# Designing a minibinder for ArsD

The target is ArsD from Bacillus, annotated as an arsenical resistance operon transcriptional repressor. The sequence used here may cover only one domain.

Target sequence: MKKLEVFDPAMCCPTGVCGPSVDPELTRIASALFLIEGKGFTVKRYNLASEPDVFIDNAKISQLLNEKGPSVLPIVLFNDEVVKEAAYPANDELAEWFEMDSSELSIKKSTNKLL

Starting binder, 71 residues: FNFENVELDPKNVKKDAKKEFKKFRKEYKKIEKKAAKLGAGSPEVRREWEFLEKNLIKFLMKVLKVLAEAS

This is the structural model for those sequences.
């Protein structure tokens, strides 16, 4: 079974797409995770601001936070193992872990078919 | 609320932290509600969020330190 867990830093909303500006990287990772979950895989996201108890209850997460401070976030677990710290995984990393084509992880429409 | 003055007993640190996290989540929801009315970019909302975030991080690091020492 393939499971991805993302431990997000504190932000004003759990999706990371809130406030006065939209960060394209946060939009990219949200779209990729949505598509992975749509394939039937287990995907969980936790926001430090809304779910801080989850961060103290996971020994791997709490240890990393204690050793490195809050700048270690985001932390990504794949099948309960730490696979990424302080950055979101790229689509080709996600594709490798889930054995998908990276083109399956972007919501892009064909734009230049007539060229 | 002010997380700076919360006493953490090593025997009960997780239980006490979860009580404070409940209080924090209530304050977070108040800020979300205010952001819906005033806009997330409003200076009042941003100041309140920044204050809450700083206090949460400070409290969280205190909790983790106690947990590490108690193990």
């Amino acid at each position: 079974m393939k499971k991805l867990e993302v431990f997000d830093p504190a932000m004003c909303c759990p999706t990371g797409v809130c406030g006065p500006s939209v960060d394209p990287e946060l939009t990219r990772i949200a779209s990729a995770l949505f598509l992975i979950e749509g394939k039937g895989f287990t995907v969980k996201r936790y926001n430090l601001a809304s779910e801080p108890d989850v961060f103290i209850d996971n020994a791997k997460i709490s240890q990393l936070l204690n050793e490195k401070g809050p700048s270690v976030l985001p932390i990504v677990l794949f099948n309960d193992e730490v696979v990424k710290e302080a950055a979101y995984p790229a689509n080709d990393e996600l594709a490798e872990w889930f054995e998908m084509d990276s083109s399956e992880l972007s919501i892009k429409k064909s734009t230049n078919k007539l060229l | 609320f002010n997380f700076e003055n919360v006493e953490l007993d090593p025997k009960n640190v997780k239980k006490d932290a979860k009580k404070e996290f409940k209080k924090f989540r209530k304050e977070y929801k108040k800020i979300e509600k205010k952001a819906a009315k005033l806009g997330a970019g409003s200076p009042e909302v941003r100041r309140e969020w920044e204050f809450l975030e700083k206090n949460l991080i400070k409290f969280l690091m205190k909790v983790l330190k106690v947990l590490a020492e108690a193990s």

The site on the target combines loops, around Ala10 to Pro20 and Leu48 to Ser50, with a largely helical region running from Pro52 to Pro70. The binder faces it with two helices. Every structure and binding effect described here comes from computation, with nothing measured.

Each mutant is built on the best design so far, called the baseline, and compared with it. Edits always refer to binder residues.

## 1. Positions 16, 24, 51 and 69

Problem: Could p.Asp16Glu/p.Phe24Leu/p.Phe51Tyr/p.Glu69Ala give the binder a tighter predicted hold on the target?

Solution: No, the predicted hold stays similar. None of these helical positions keeps a steady contact with the target before or after, which probably explains the indifference. Elsewhere, binder Lys14 gains a salt bridge to target Asp57 without a clear payoff. The starting design remains the baseline.

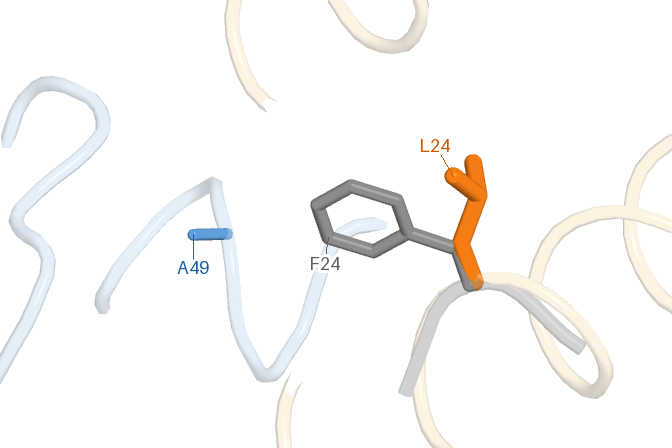
The p.Phe24Leu edit near target Ala49, with the old side chain in gray, the new one in orange and the target in blue. Here and below, any dashes link polar atoms that lie close in one sampled model; only those that persist from model to model count as bonds in the text.

## 2. Position 61

Problem: Would dropping p.Met61Phe from the panel mean missing a better predicted binder?

Solution: No, predicted binding declines sharply, and the edit is dropped. Met61, on the binder's second helix, rests against target Pro70. With phenylalanine there, the complex cannot be modelled with confidence. A rigid ring may fit poorly where flexible methionine can adapt, although there are no reliable new contacts to confirm this.

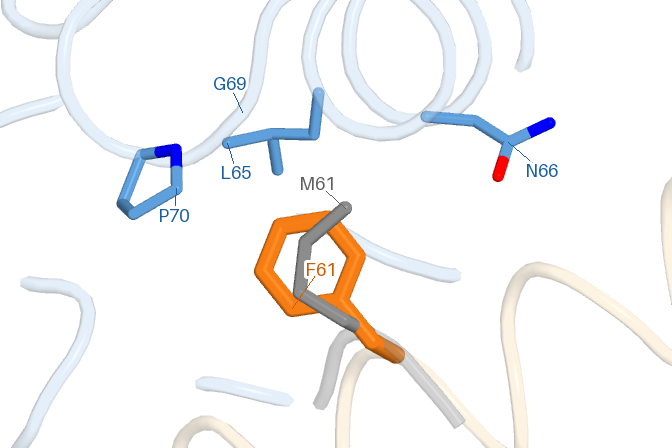
The p.Met61Phe edit with target Leu65, Asn66, Gly69 and Pro70.

## 3. Position 52

Problem: What happens to predicted affinity when p.Leu52Phe is introduced?

Solution: Predicted affinity rises. Leu52, on the binder's second helix, has no lasting contact with the target, whereas phenylalanine reaches target Ala49. The larger ring plausibly covers nonpolar surface that leucine leaves open. Binder Ala40 also settles against target Cys18. This mutant becomes the baseline.

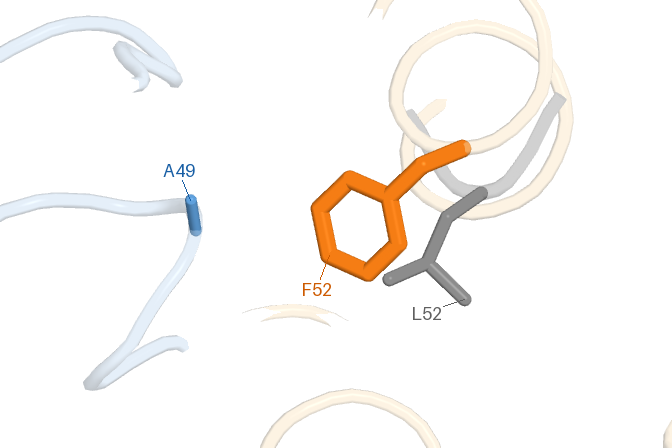
The p.Leu52Phe edit beside target Ala49.

## 4. Position 40

Problem: If we make p.Ala40Ser, do we lose predicted affinity?

Solution: No, predicted affinity is kept. In the loop between the binder's helices, serine preserves alanine's contact with target Cys18 and adds a hydrogen bond to the backbone of target Gly19. Binder Glu53 also gains contact with target Ala10. The new bond may merely replace one with water, leaving little net benefit. The baseline keeps alanine.

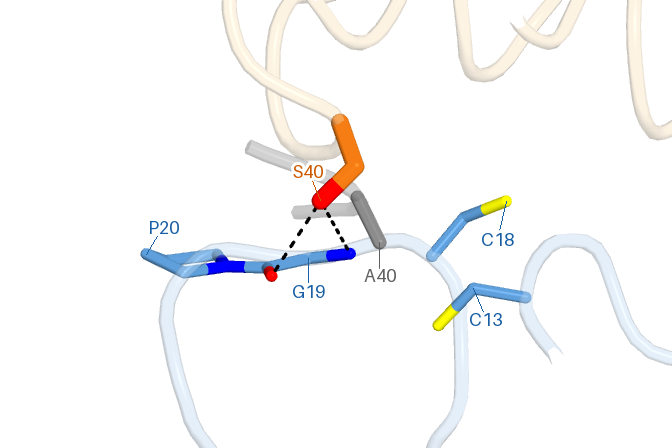
The p.Ala40Ser edit with target Cys13, Cys18, Gly19 and Pro20.

## 5. Positions 35, 60, 64 and 67

Problem: Is p.Ala35Pro/p.Leu60Met/p.Leu64Pro/p.Leu67Phe predicted to make a better, worse or equivalent binder?

Solution: The prediction is a much worse binder, with no dependable placement on the target. In the baseline, binder Leu60 lies against target Leu48, and binder Leu64 against target Ser62, Leu65 and Asn66. Binder Ala35 only grazes target Cys12 and Cys18, as binder Leu67 does target Ile56.

Proline lacks the backbone NH that helical hydrogen bonding needs, and this mutant puts one in each helix. That is a likely cause, but the four edits cannot be separated. None is kept.

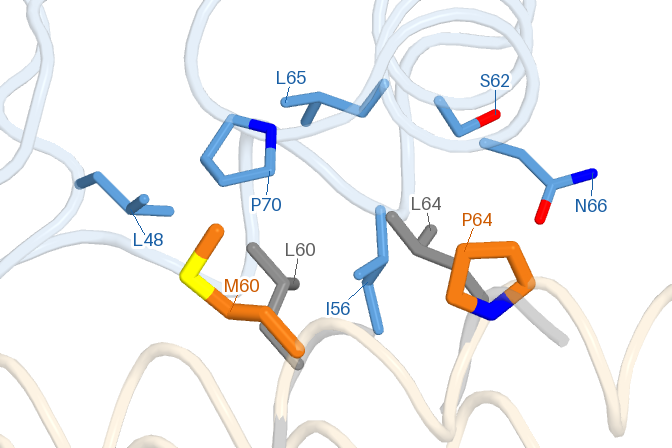
The p.Leu60Met/p.Leu64Pro edits, with the mutant laid onto the earlier design's pose, near target Leu48, Ile56, Ser62, Leu65, Asn66 and Pro70.

## 6. Position 32

Problem: Does computed binding strength rise after p.Glu32Arg?

Solution: Yes, computed binding strength rises. Glu32, on the binder's first helix, makes no steady contact. Arginine lies against target Cys12 and forms a hydrogen bond to its backbone. Its length and its ability to donate hydrogen bonds seem to suit this loop, since glutamate is shorter and normally cannot donate to a backbone carbonyl. The edit joins the baseline.

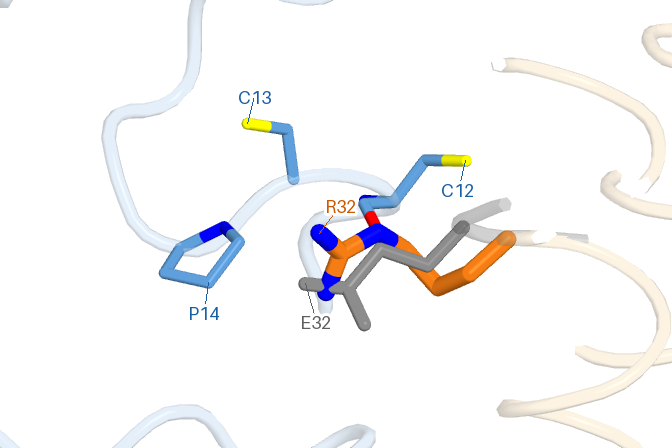
The p.Glu32Arg edit with target Cys12, Cys13 and Pro14.

## 7. Positions 18, 21, 67 and 68

Problem: Could p.Lys18Tyr/p.Phe21Arg/p.Leu67Met/p.Ala68His tighten the modelled hold on the target?

Solution: No, the modelled hold is far looser, and no trustworthy pose emerges. On the baseline's first helix, Lys18 contacts target Asp53 and forms a salt bridge with target Asp57, while binder Phe21 covers target Pro52, Asp53 and Ile56. Binder Leu67 and Ala68 only brush the target.

Tyrosine removes a charge facing the aspartates, and arginine puts one against a partly nonpolar patch. Either could be costly, but neither is tested alone. The baseline stands.

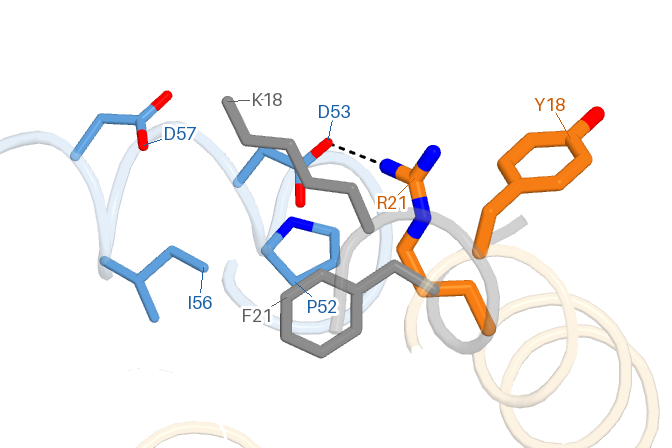
The p.Lys18Tyr/p.Phe21Arg edits with target Pro52, Asp53, Ile56 and Asp57.

## 8. Position 71

Problem: Would leaving out p.Ser71Gln mean passing over a better predicted binder?

Solution: No, it is predicted to bind about the same. This is the binder's last residue, and neither serine nor glutamine engages the target steadily. Exchanging polar side chains away from the interface would be expected to matter little. Serine stays.

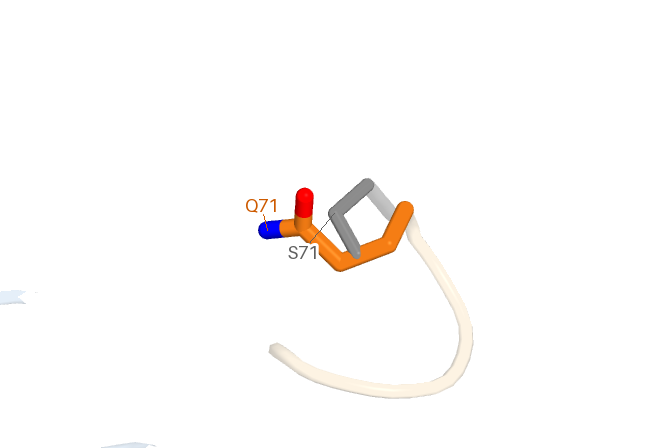
The p.Ser71Gln edit, with no target residue close enough to be drawn.

## 9. Position 65

Problem: What happens to computed affinity when the binder carries p.Lys65Arg?

Solution: Computed affinity holds steady. Late in the binder's second helix, lysine and arginine both just skim target Asn66. The charge is preserved and no firmer contact forms, so the two appear interchangeable here. The baseline is unchanged.

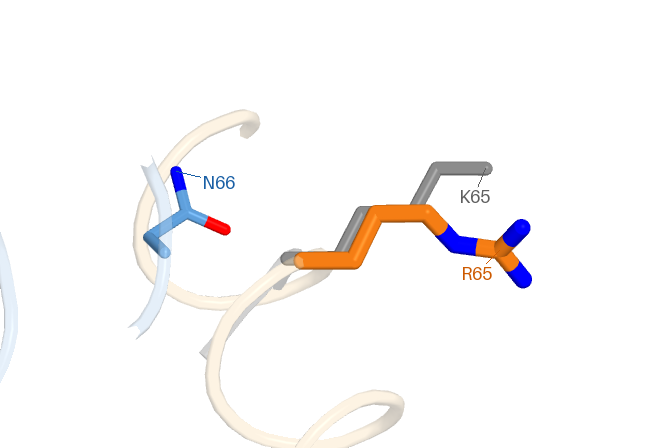
The p.Lys65Arg edit beside target Asn66.

## 10. Position 14

Problem: If we make p.Lys14Ala, does predicted affinity suffer?

Solution: Yes, predicted affinity falls steeply. Lys14, on the binder's first helix, has only glancing contact with target Ile56 and Asp57, and alanine has none that persists. Farther away, binder Arg32 loses its hydrogen bond to target Cys12, while binder Leu56 and Leu64 gain contacts with target Ala49 and Ile56, respectively.

The local contacts hardly explain so large a fall. Lysine may attract the target's acidic patch even without a stable salt bridge. It stays in the baseline.

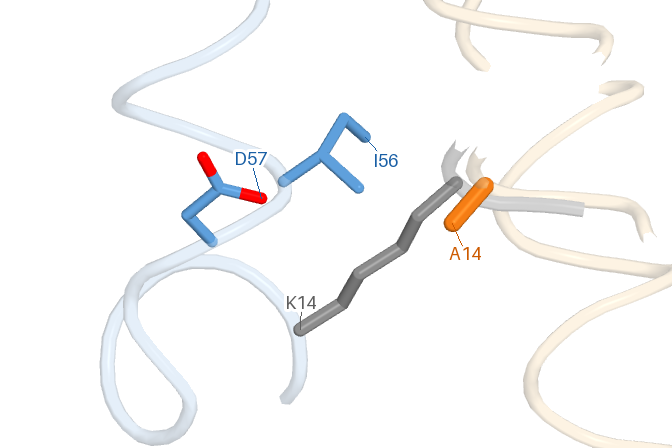
The p.Lys14Ala edit with target Ile56 and Asp57.

## 11. Position 28

Problem: Does p.Tyr28His give a better, worse or equivalent binder in the prediction?

Solution: The two are predicted to be roughly equivalent. Tyr28, on the binder's first helix, hydrogen-bonds to the backbone of target Cys12 and leans on target Ala49 and Ser50. Histidine does the same and also packs against that cysteine, while binder Leu56 gains contact with target Ala49. Either polar aromatic ring seems able to do the job. Tyrosine is retained.

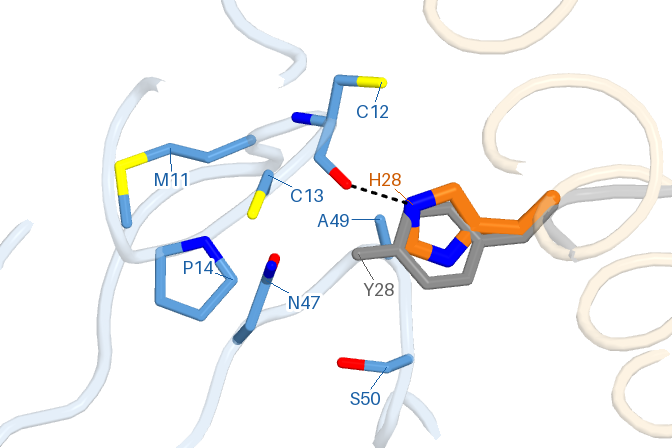
The p.Tyr28His edit with target Met11, Cys12, Cys13, Pro14, Asn47, Ala49 and Ser50.

## 12. Positions 25, 28, 52 and 64

Problem: Does predicted binding rise after p.Arg25Met/p.Tyr28His/p.Phe52Tyr/p.Leu64Lys?

Solution: No, predicted binding falls greatly, and the binder shifts on the target. Binder Arg25 contacts target Ser50 and forms a salt bridge with target Asp53, but methionine only grazes target Ala49. Binder His28 bonds to the backbone of target Ala10 instead of Cys12, and the ring at binder position 52 moves from target Ala49 to Ala10. Binder Lys64 touches target Ile56 and hydrogen-bonds to Ser62, replacing leucine's packing against target Ser62, Leu65 and Asn66.

Binder Lys18 also loses both target aspartates, and binder Phe21 loses target Asp53. New contacts from binder Glu53 and Ile57 do not compensate. Release of the acidic patch is a plausible cause. Histidine is tolerated alone, which casts suspicion on the other edits or the combination without singling one out. All four are discarded.

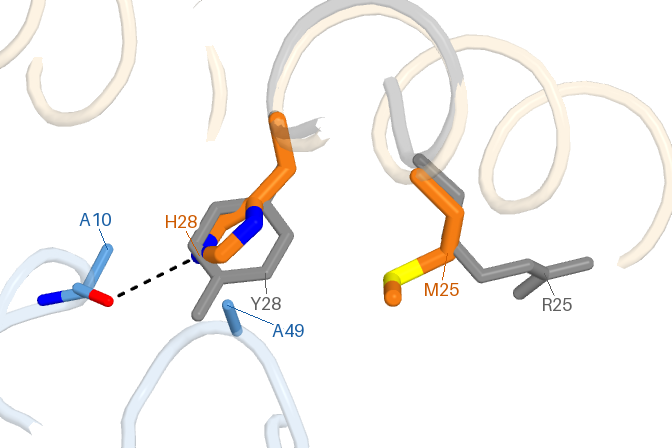
The p.Arg25Met/p.Tyr28His edits near target Ala10 and Ala49, with the old binder laid onto the new pose.

## 13. Positions 18, 46, 66 and 68

Problem: Could p.Lys18Arg/p.Arg46Met/p.Val66Ala/p.Ala68Lys give a tighter predicted hold?

Solution: Yes, the predicted hold is tighter. Binder Lys18 forms a salt bridge only with target Asp57, whereas arginine's broad charged group pairs with both Asp53 and Asp57. On the binder's second helix, Met46 meets target Pro20, where arginine has no steady contact. Binder position 66 stays out of the interface, and position 68 still just brushes target Asn66. Binder Leu64 trades its packing on that asparagine for a backbone hydrogen bond to it, and gains target Ile56.

The double salt bridge and the new nonpolar contact are both reasonable explanations, but neither is isolated. All four edits enter the baseline.

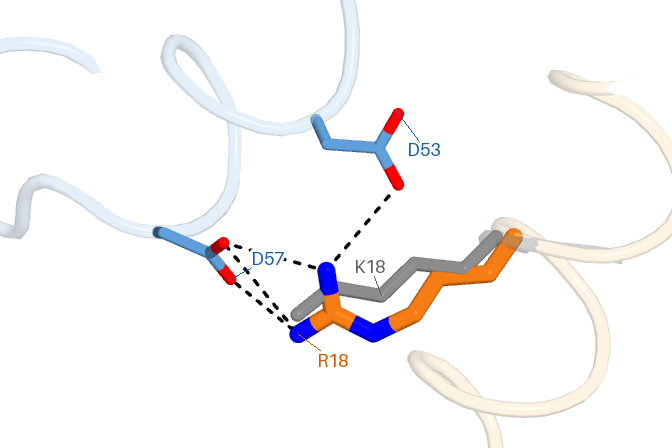
The p.Lys18Arg edit with target Asp53 and Asp57.

## 14. Position 46

Problem: Would setting aside p.Met46Leu cost us a better predicted binder?

Solution: No, predicted binding is about the same. At this position on the binder's second helix, leucine gives up methionine's contact with target Pro20 and only skims target Gly19. The proline contact therefore seems to contribute little by itself. Methionine remains.

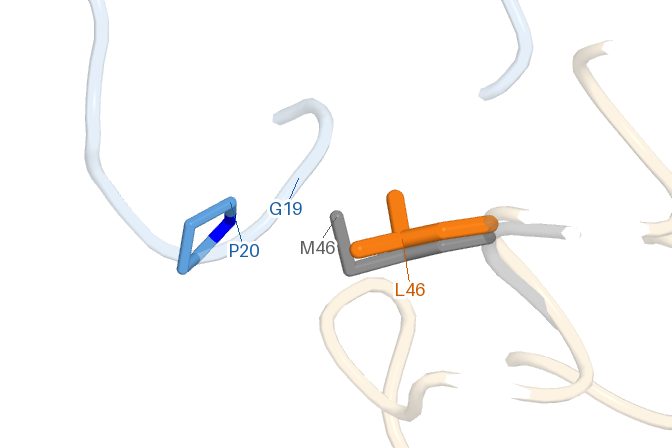
The p.Met46Leu edit with target Gly19 and Pro20.

## 15. Position 68

Problem: How does predicted affinity respond to p.Lys68Pro?

Solution: Predicted affinity drops substantially. Binder Lys68 has only a faint contact with target Asn66, which proline loses. One helical turn earlier, binder Leu64 loses both target Ile56 and its backbone hydrogen bond to target Asn66, and returns to packing against that asparagine. Since alanine and lysine both serve at position 68, the likely trouble is that proline distorts the end of the helix. The edit is rejected.

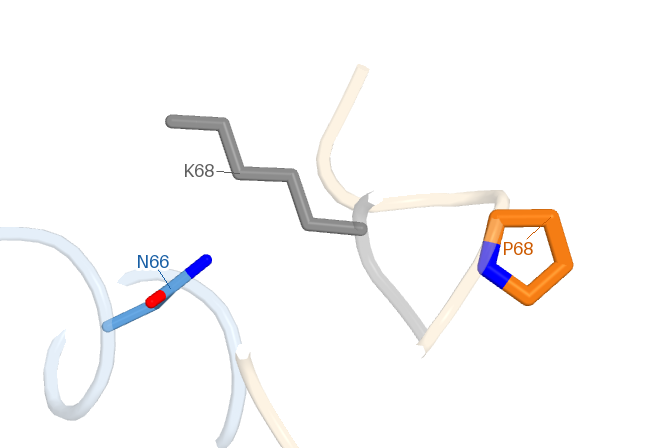
The p.Lys68Pro edit beside target Asn66.

## 16. Position 52

Problem: If we make p.Phe52Glu, do we lose computed affinity?

Solution: Yes, computed affinity falls a long way. Binder Phe52 rests on target Ala49, while glutamate finds no steady partner. Binder Arg18 also loses its salt bridge to target Asp53, binder Tyr28 its packing on target Cys12, and binder Met46 its contact with target Pro20. Binder Phe24 and Glu53 pick up target Ala49 and Ala10, respectively, without rescuing the mutant. Leucine also lacks a steady contact here, so the charge, poorly suited to nonpolar surroundings, may add to the cost of losing the ring. Phenylalanine stays.

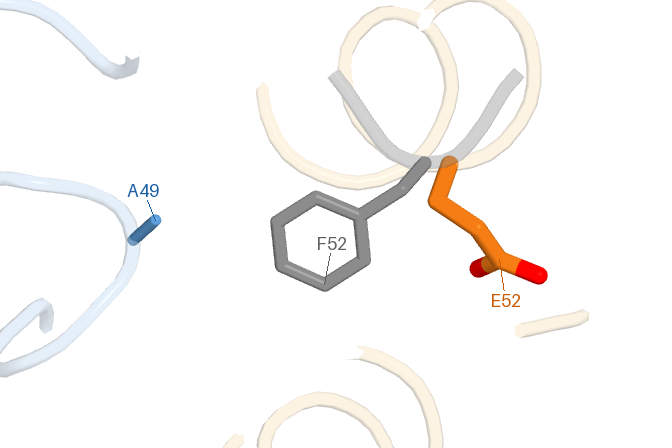
The p.Phe52Glu edit beside target Ala49.

## What this target wants from a binder

The best design is mutant 13, which carries p.Lys18Arg/p.Glu32Arg/p.Arg46Met/p.Leu52Phe/p.Val66Ala/p.Ala68Lys relative to the start. It is predicted to bind far better than the starting design, and its interface is modelled with confidence.

Final binder: FNFENVELDPKNVKKDARKEFKKFRKEYKKIRKKAAKLGAGSPEVMREWEFFEKNLIKFLMKVLKALKEAS

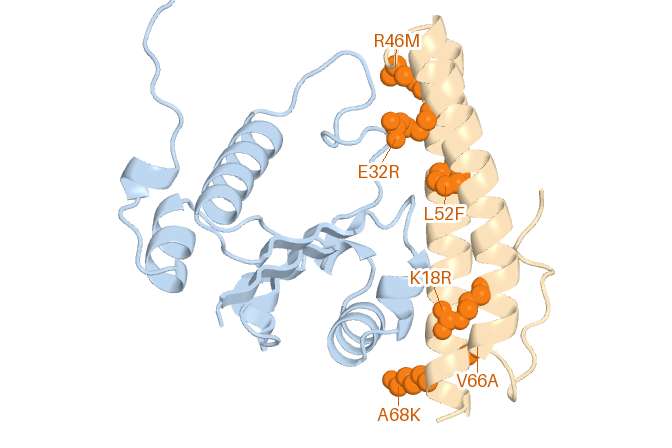
The whole final complex, with the target in pale blue, the binder in pale orange and the side chains that differ from the start as orange spheres.

The predictions favor positive side chains facing the target's Asp53 and Asp57. In the final model, binder Lys14, Arg18 and Arg25 all form salt bridges there, while binder Phe21 covers target Pro52, Asp53 and Ile56.

Along the target's loops, they favor aromatic rings and hydrogen-bonding groups. Binder Phe52 and Trp49 meet target Ala49, and the tryptophan, never varied, also covers target Ala10 to Cys12. Tyrosine or histidine at binder position 28 bonds to the backbone of target Cys12. Arginine is preferred to glutamate at binder position 32, although in the final model it rests on target Pro14 instead of bonding to Cys12.

The rest of the modelled interface is largely aliphatic. Binder Leu56 and Leu60 meet target Leu48, binder Ile57 meets target Pro70, and binder Val63 and Leu64 meet target Ile56. The conservative edits at binder positions 40, 46, 65 and 71 make little predicted difference.

The predictions argue against removing the binder's positive charges near the aspartates, placing glutamate at position 52 or phenylalanine at position 61, and putting proline into its helices, even where the original side chain scarcely reaches the target.